# Side-chain replacements in a nanobody designed against a DUF4242 protein

The target is a DUF4242 domain-containing protein, or possibly one domain of it, from unclassified Chloroflexota. Its site is a mostly helical surface where arginines and lysines surround small glycine and alanine residues.

Target sequence: MPSFLAETYLARPGKARLRSAQRARGAAKKLAEHGTRIRFVRSIYVPNDEICFLVFDAISADAVEDACARAGIRFERVVEAVESPLPTSRTVPTFRHNSPVGERRRR

Starting nanobody sequence: QVQLVESGGGLVQSGDSLRLSCTASGRDIDDWFLGWYRQAPGKRRELVADIFFPGGPFYADSVKGRFTISRDNTKDTVYLQMNSLKPEDTAVYYCNALDVVTGKEYWGKGTQVTVSS

In silico complex, binder last:
Amino acid sequence: MPSFLAETYLARPGKARLRSAQRARGAAKKLAEHGTRIRFVRSIYVPNDEICFLVFDAISADAVEDACARAGIRFERVVEAVESPLPTSRTVPTFRHNSPVGERRRR
Amino acid sequence: QVQLVESGGGLVQSGDSLRLSCTASGRDIDDWFLGWYRQAPGKRRELVADIFFPGGPFYADSVKGRFTISRDNTKDTVYLQMNSLKPEDTAVYYCNALDVVTGKEYWGKGTQVTVSS
């Protein structure tokens, strides 16, 4: 499944940050039980920008937007993201091409 | 320890209304997804409606416009108002609660709703 970031604005960290992550996880769980392919991965808070990124693995950006709506989370945008693992043995991974409108999935 | 107790099921005629109630005991449910599922004989359990404050309620397409989910935080109770009931609504209705803090999910024992023609 592709990874997505839901970019949210969160001026006051602490309980609010933890609650947002818990809500996102709960919403993703409920959607998954209803047949939507989605999983909450983690949240990443950027204090200086007051931005919380909610990371999901999902079938689509629409699924992530639905999870946020059900969790009562307002987002600025949802974008596809690609993680680049650090090589452990200098093996060169196959590069995957994701377009900004990319609907292609590889097996 | 959390227990969910449903009530309000019964036998009604097509076109009638029923109101289901589910009361949680043992803990506050302020940060919980609360919902109703149903299972007809020979079918998989399906979502009917759920609600999570501050998000809006969500409904299965088959019940939109006929059913309304609501909650009363002072009574730790979630309701399902079922209007314009049809025979295909016949099922055991289960209350469900998901604690977002722990990720634990709780189910009631169910209440039978039977809608005759």

All structures and binding effects described here come from computation, not measurement. Residues are numbered sequentially along each chain, not by an antibody scheme.

The site centers on target residues 22–34 and the region around Arg70. The binder meets it with its three complementarity-determining loops (CDR1–3) and framework residues Tyr37 and Leu47. Each trial modifies the best design so far, called the template, and is compared with it.

Trial 1. With p.Gly55Phe in CDR2, the complex is likely looser than with the template. Binder Gly55 only grazes target Ala69, Arg70 and Gly72, and the variant cannot be placed reliably. The loop may need glycine's small size or backbone freedom.

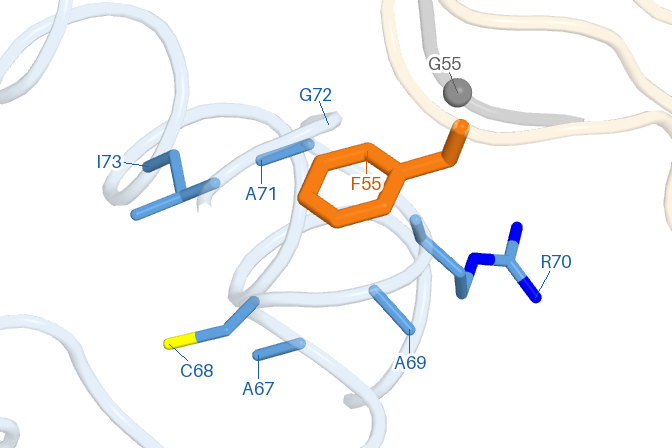
Binder p.Gly55Phe, laid onto the template's pose near target Ala69, Arg70 and Gly72, with the old side chain gray, the new one orange and target residues blue. Dashes in these pictures mark polar contacts in a single prediction; a bond that most other predictions lack is treated as absent in the text.

Trial 2. The CDR2 replacement p.Phe52Asp is likely detrimental to binding. Binder Phe52 rests against target Arg23 and Ala71, whereas the aspartate variant has no dependable binding geometry. A negative charge apparently cannot substitute for the ring, even near arginines.

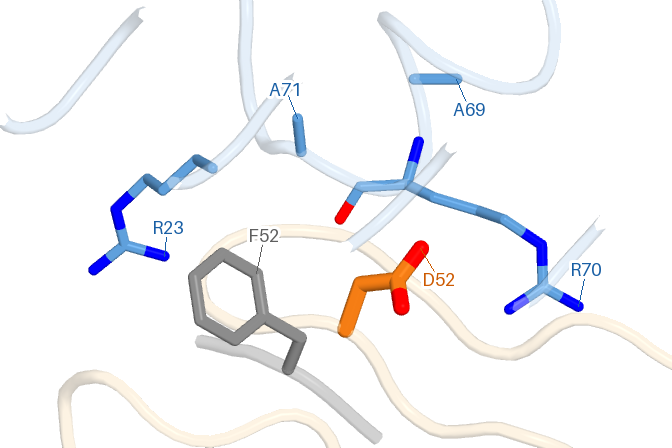
Binder p.Phe52Asp with target Arg23, Arg70 and Ala71.

Trial 3. For the CDR3 variant p.Leu98Trp, binding probably persists about unchanged. Both side chains lie against target Gly26 and Lys30, suggesting room for a larger hydrophobic group. Binder Glu105 loses its salt bridge to target Lys30 but also escapes the like charge of target Glu33. The template keeps Leu98.

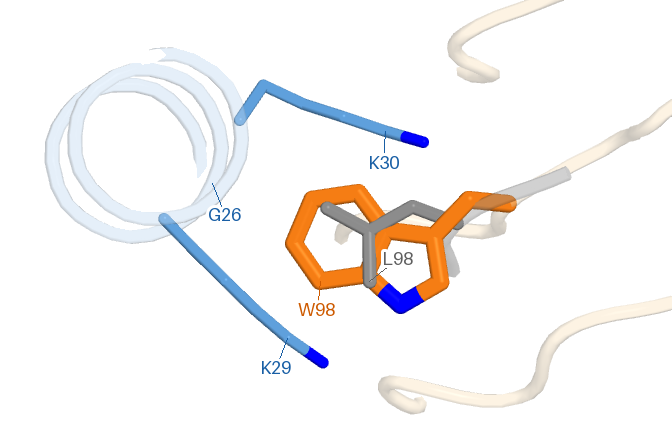
Binder p.Leu98Trp with target Gly26, Lys29 and Lys30.

Trial 4. The complex bearing p.Thr102Ser in CDR3 is likely about as tight as the template's. Either residue merely brushes target Arg25, so threonine's methyl group seems to contribute little here. The template is unchanged.

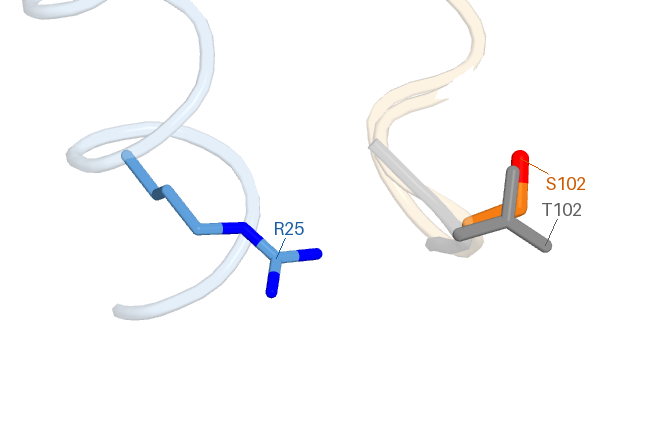
Binder p.Thr102Ser with target Arg25.

Trial 5. The CDR3 replacement p.Gly103Asp is likely beneficial for binding. Glycine offers a backbone hydrogen bond to target Lys29, while aspartate forms a salt bridge with it and leans on target Arg25. Binder Tyr37 also gains a hydrogen bond to target His34. The carboxylate plausibly complements this basic patch without sacrificing hydrophobic packing. Asp103 enters the template.

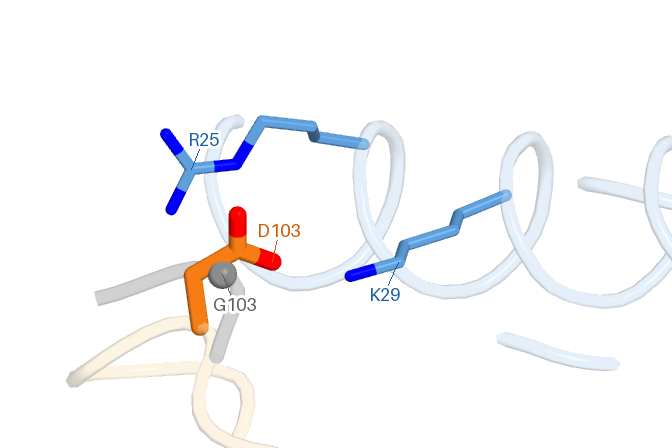
Binder p.Gly103Asp with target Arg25 and Lys29.

Trial 6. For the CDR2 variant p.Phe58Lys, binding probably improves. Both residues lie against target Arg70. Lysine's methylene chain can supply nonpolar contact, but the contacts do not explain a gain beside another positive charge. Lys58 is carried forward.

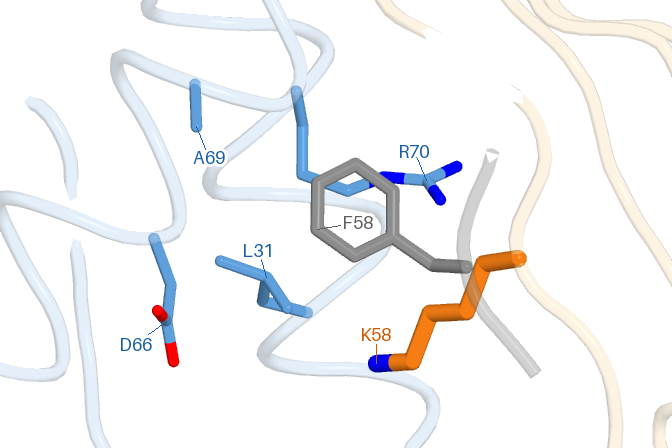
Binder p.Phe58Lys with target Leu31, Asp66 and Arg70.

Trial 7. With p.Phe52Glu, the complex is likely much looser. The CDR2 residue trades packing against target Arg23 and Ala71 for contact and a salt bridge with Arg70, and binder Phe33 loses target Lys30. As with aspartate, charge seems a poor exchange for aromatic surface here.

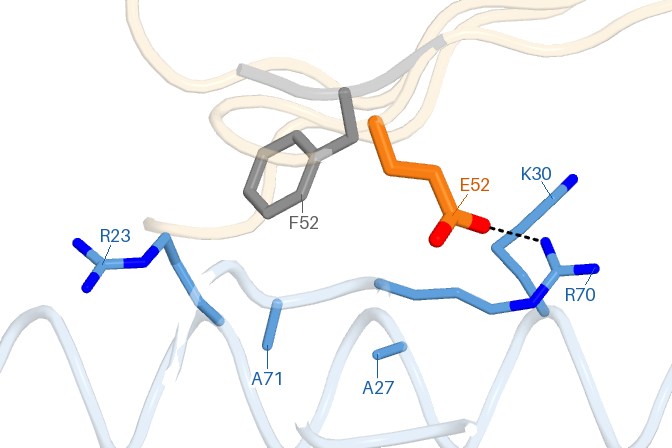
Binder p.Phe52Glu with target Arg23, Arg70 and Ala71.

Trial 8. The replacement p.Leu98Arg is likely detrimental to binding. Arginine pairs with target Glu33 but abandons leucine's packing against Gly26 and Lys30. Target Lys30 gains a salt bridge to binder Asp50 while losing its bonds to binder Asn96 and Glu105, and binder Asp103 shifts its packing from target Arg25 to Lys29. The new ion pairs apparently do not repay these losses.

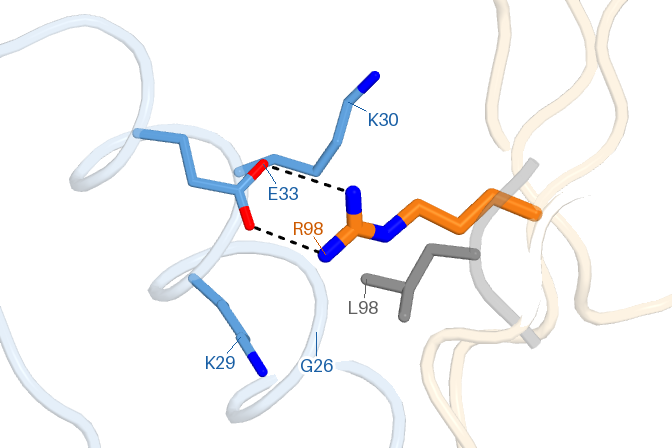
Binder p.Leu98Arg with target Gly26, Lys30 and Glu33.

Trial 9. For the variant combining p.Phe33Glu in CDR1 with p.Lys58Asp in CDR2, binding probably deteriorates sharply. In the template, Phe33 covers target Gly26, Ala27 and Lys30, and Lys58 meets target Arg70. The variant yields no trustworthy complex. Burying a carboxylate against glycine and alanine may be costly, but neither replacement is tested alone.

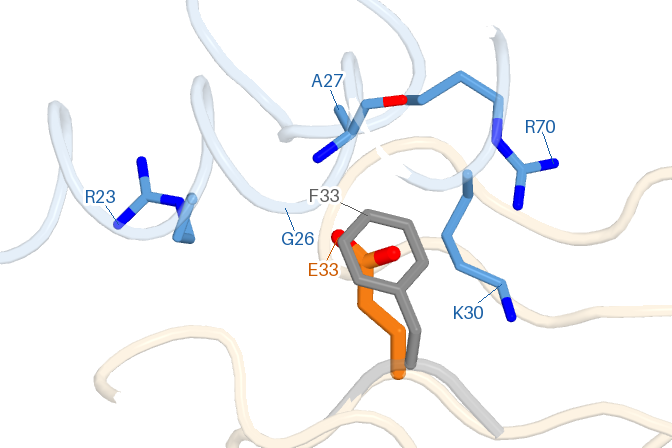
Binder p.Phe33Glu, laid onto the template's pose near target Gly26, Ala27 and Lys30.

Trial 10. The complex bearing p.Leu98Gln is likely far looser. Glutamine hydrogen-bonds to target Lys30 instead of packing against it and Gly26, and binder Tyr37 and Asn96 lose their own hydrogen bonds to that lysine. Binder Val100 picks up target Gly26, while binder Asp103 leaves target Arg25. Taken with tryptophan and arginine, this suggests that position 98 needs hydrophobic bulk that preserves the neighboring hydrogen bonds.

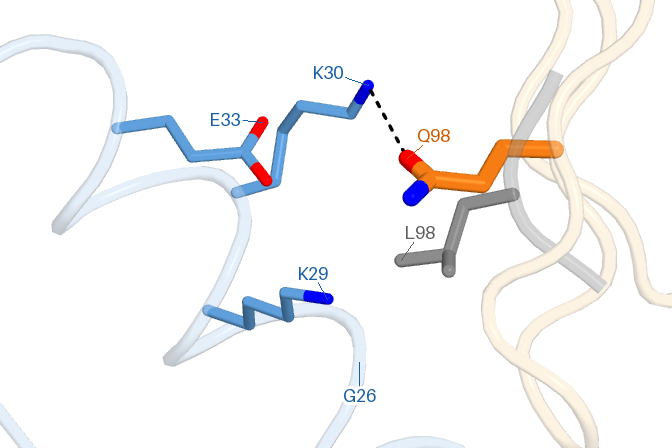
Binder p.Leu98Gln with target Gly26 and Lys30.

Trial 11. The replacement p.Thr102Ser, now on a template containing Lys58 and Asp103, is likely beneficial for binding. Neither threonine nor serine touches the target consistently, but binder Val101 gains a backbone hydrogen bond to target Gln22. The effect may act through CDR3 conformation, and the contrast with trial 4 suggests that it depends on context. Ser102 is retained.

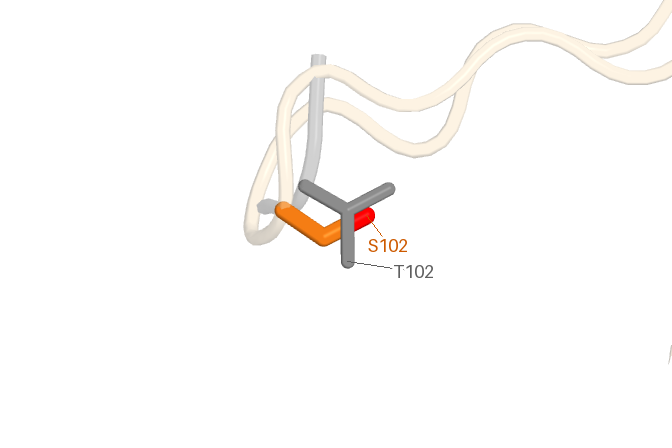
Binder p.Thr102Ser, with no target residue near enough to draw.

Trial 12. For the CDR3 variant p.Val100Leu, binding probably deteriorates greatly. Leucine keeps valine's contact with target Arg23 and backbone hydrogen bond to Arg25 but loses Gln22. Binder Tyr37 and Leu47 disengage from target Glu33, binder Pro54 meets target Arg23, and the charge of binder Lys58 approaches that of target Arg70. The longer side chain may shift how the whole nanobody sits.

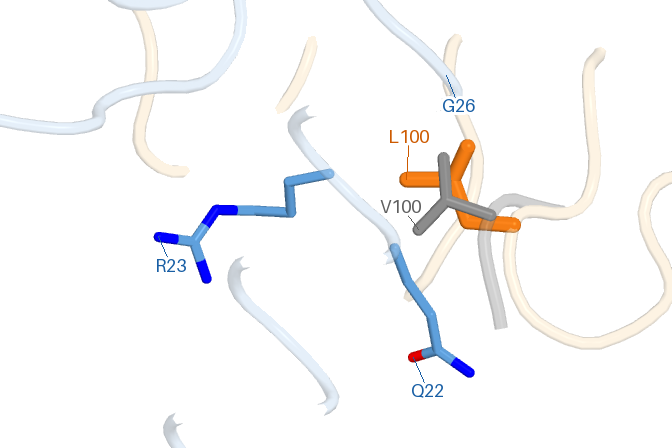
Binder p.Val100Leu with target Gln22, Arg23 and Gly26.

Trial 13. With p.Phe33Asp and p.Lys58Thr together, the complex is likely much looser. Template Phe33 covers target Gly26, Ala27 and Lys30, and template Lys58 now lies along target Leu31, His34 and Arg70. No reliable arrangement emerges for the variant. Lost packing at either position could be responsible.

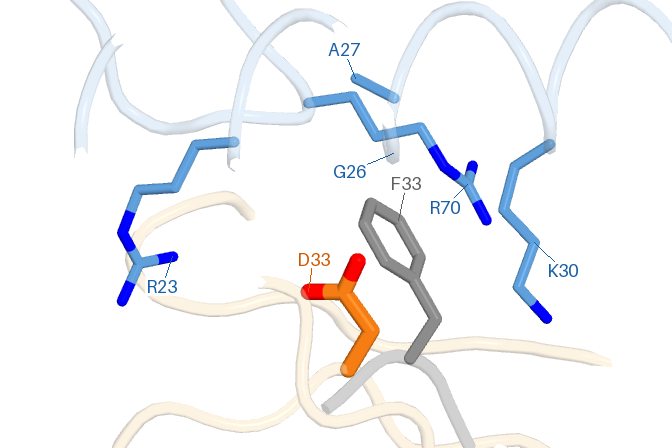
Binder p.Phe33Asp with target Gly26, Ala27 and Lys30.

Trial 14. The combination of p.Phe33Leu in CDR1 and p.Pro54Gly in CDR2 is likely beneficial for binding. Leucine retains only target Gly26, while binder Phe52 takes over target Ala27 and Lys30. Glycine exchanges proline's contact with target Gly72 for a backbone-to-backbone hydrogen bond with Arg70. Binder Tyr37 and Leu47 leave target Glu33, and Tyr37 hydrogen-bonds to target His34. A smaller hydrophobic residue and a freer loop may let CDR2 settle closer, although their contributions cannot be separated. Both join the template.

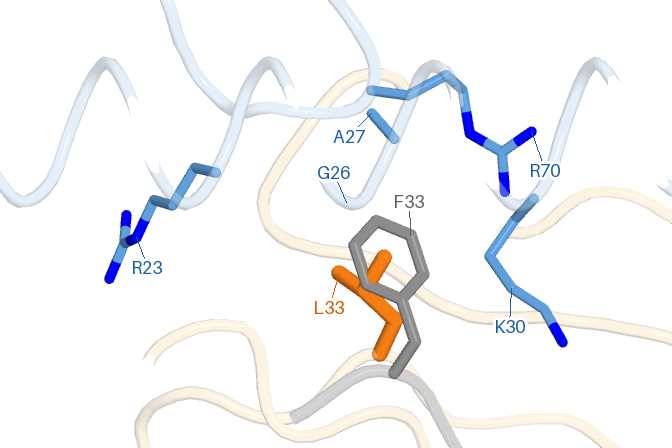
Binder p.Phe33Leu with target Gly26, Ala27 and Lys30.

Trial 15. For the variant with p.Pro57Thr in CDR2 and p.Val100Pro in CDR3, binding probably deteriorates markedly. Binder position 57, previously without a stable contact, gains a backbone hydrogen bond to target Arg70. Binder Pro100 keeps target Gln22 and Arg25 but loses Arg23. Despite gains elsewhere, the salt bridge from binder Asp50 to target Arg70 disappears, as do the backbone bonds from binder Gly54 and Gly55 to target Arg70 and Ala69. This disruption of CDR2 may matter, but neither replacement is isolated.

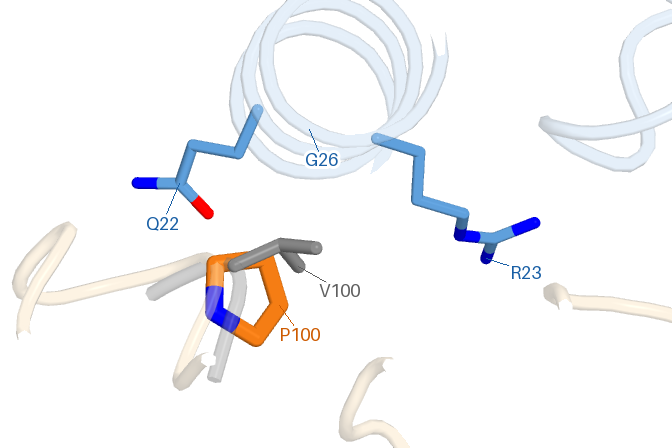
Binder p.Val100Pro with target Gln22, Arg23 and Gly26.

Trial 16. The complex bearing p.Val100Pro and p.Glu105Asp, both in CDR3, is likely far looser. Template Val100 engages target Gln22, Arg23 and Arg25, and template Glu105 pairs with target Lys30 near Glu33. The variant's placement is uncertain, so its contacts offer no explanation. Proline might constrain the loop, or the shorter acid might reach the lysine poorly.

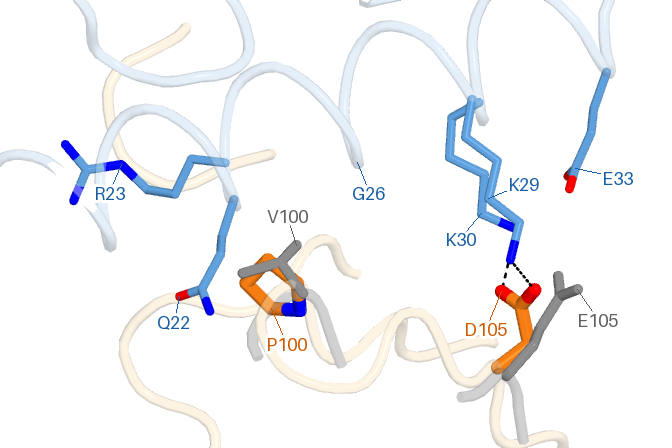
Binder p.Val100Pro and p.Glu105Asp with target Gln22, Arg23, Lys30 and Glu33.

Trial 17. The CDR3 pair p.Val100Pro and p.Val101Ser is likely detrimental to binding. Proline again loses target Arg23, and serine gives up valine's packing against target Arg19, only skimming Gln22 and Arg25. Binder Asp31 also stops packing against Arg19, although binder Leu33 and Lys58 gain target Lys30 and Leu31, respectively. Reduced coverage of the arginines is a plausible cause, to which either replacement could contribute.

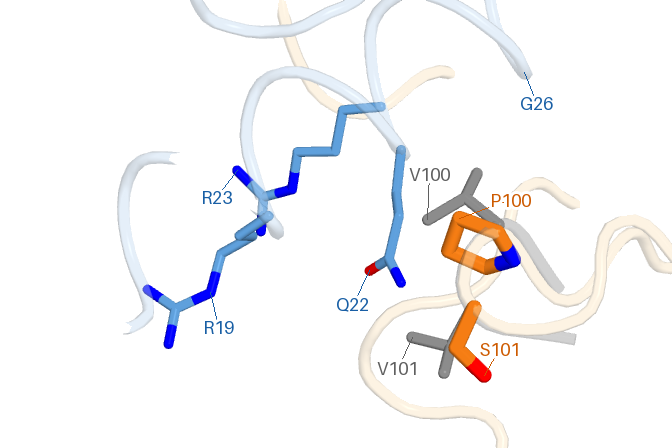
Binder p.Val100Pro and p.Val101Ser with target Arg19, Gln22 and Arg23.

Trial 18. For the CDR2 variant p.Gly56Ser, binding probably deteriorates severely. Glycine scarcely reaches target Arg70, whereas serine adds packing and a backbone-to-backbone hydrogen bond with target Ala69. However, binder Leu33 shifts from target Gly26 to Lys30, binder Phe52 moves from target Lys30 to Arg23 and Ala71, and binder Phe53 loses Arg23. The local gain seems to come at the expense of the central hydrophobic packing.

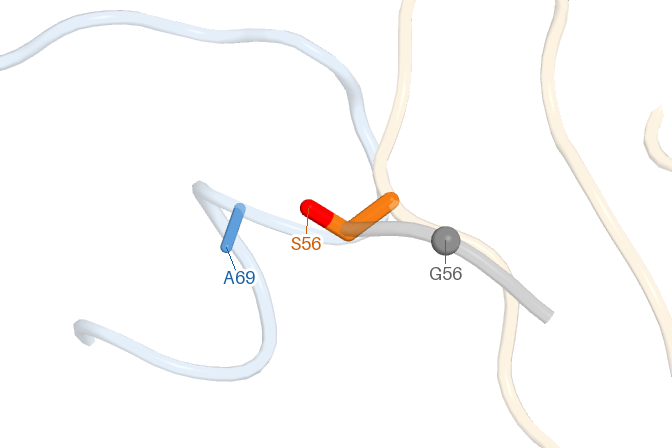
Binder p.Gly56Ser with target Ala69.

The best design overall is that of trial 14, carrying p.Phe33Leu, p.Pro54Gly, p.Phe58Lys, p.Thr102Ser and p.Gly103Asp. It is predicted to bind far better than the starting nanobody, and its interface is modelled with confidence.

Final sequence: QVQLVESGGGLVQSGDSLRLSCTASGRDIDDWLLGWYRQAPGKRRELVADIFFGGGPKYADSVKGRFTISRDNTKDTVYLQMNSLKPEDTAVYYCNALDVVSDKEYWGKGTQVTVSS

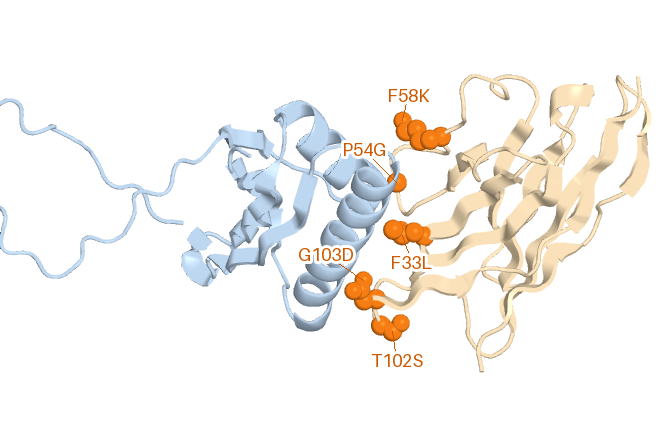
The final complex, with the target pale blue, the binder pale orange and side chains that differ from the start as orange spheres.

Against this target, the predictions favor a hydrophobic center with charged partners around it. Binder Leu33, Phe52 and Leu98 cover target Gly26, Ala27 and Lys30, with tryptophan tolerated at 98, while binder Tyr37 and Asn96 hydrogen-bond to that lysine. Binder Phe53, Val100 and Val101 extend the packing over target Arg19, Gln22, Arg23 and Ala71. Acids suit the surrounding binder positions: Asp31 pairs with target Arg19 and Arg23, Asp50 with Arg70, Asp103 with Lys29, and Glu105 with Lys30. The models also favor glycines at binder positions 54–56, where the loop runs along the backbone of target Ala69 and Arg70, and, for less evident reasons, Lys58 and Ser102.

The predictions disfavor acids at binder position 52, arginine or glutamine at 98, phenylalanine at 55, serine at 56 and leucine at 100. Acids at 33 and proline at 100 also appear unfavorable, though they are tested only alongside other replacements. In these models, a new salt bridge or hydrogen bond is favored when the central packing survives, and is a poor trade when that packing is lost.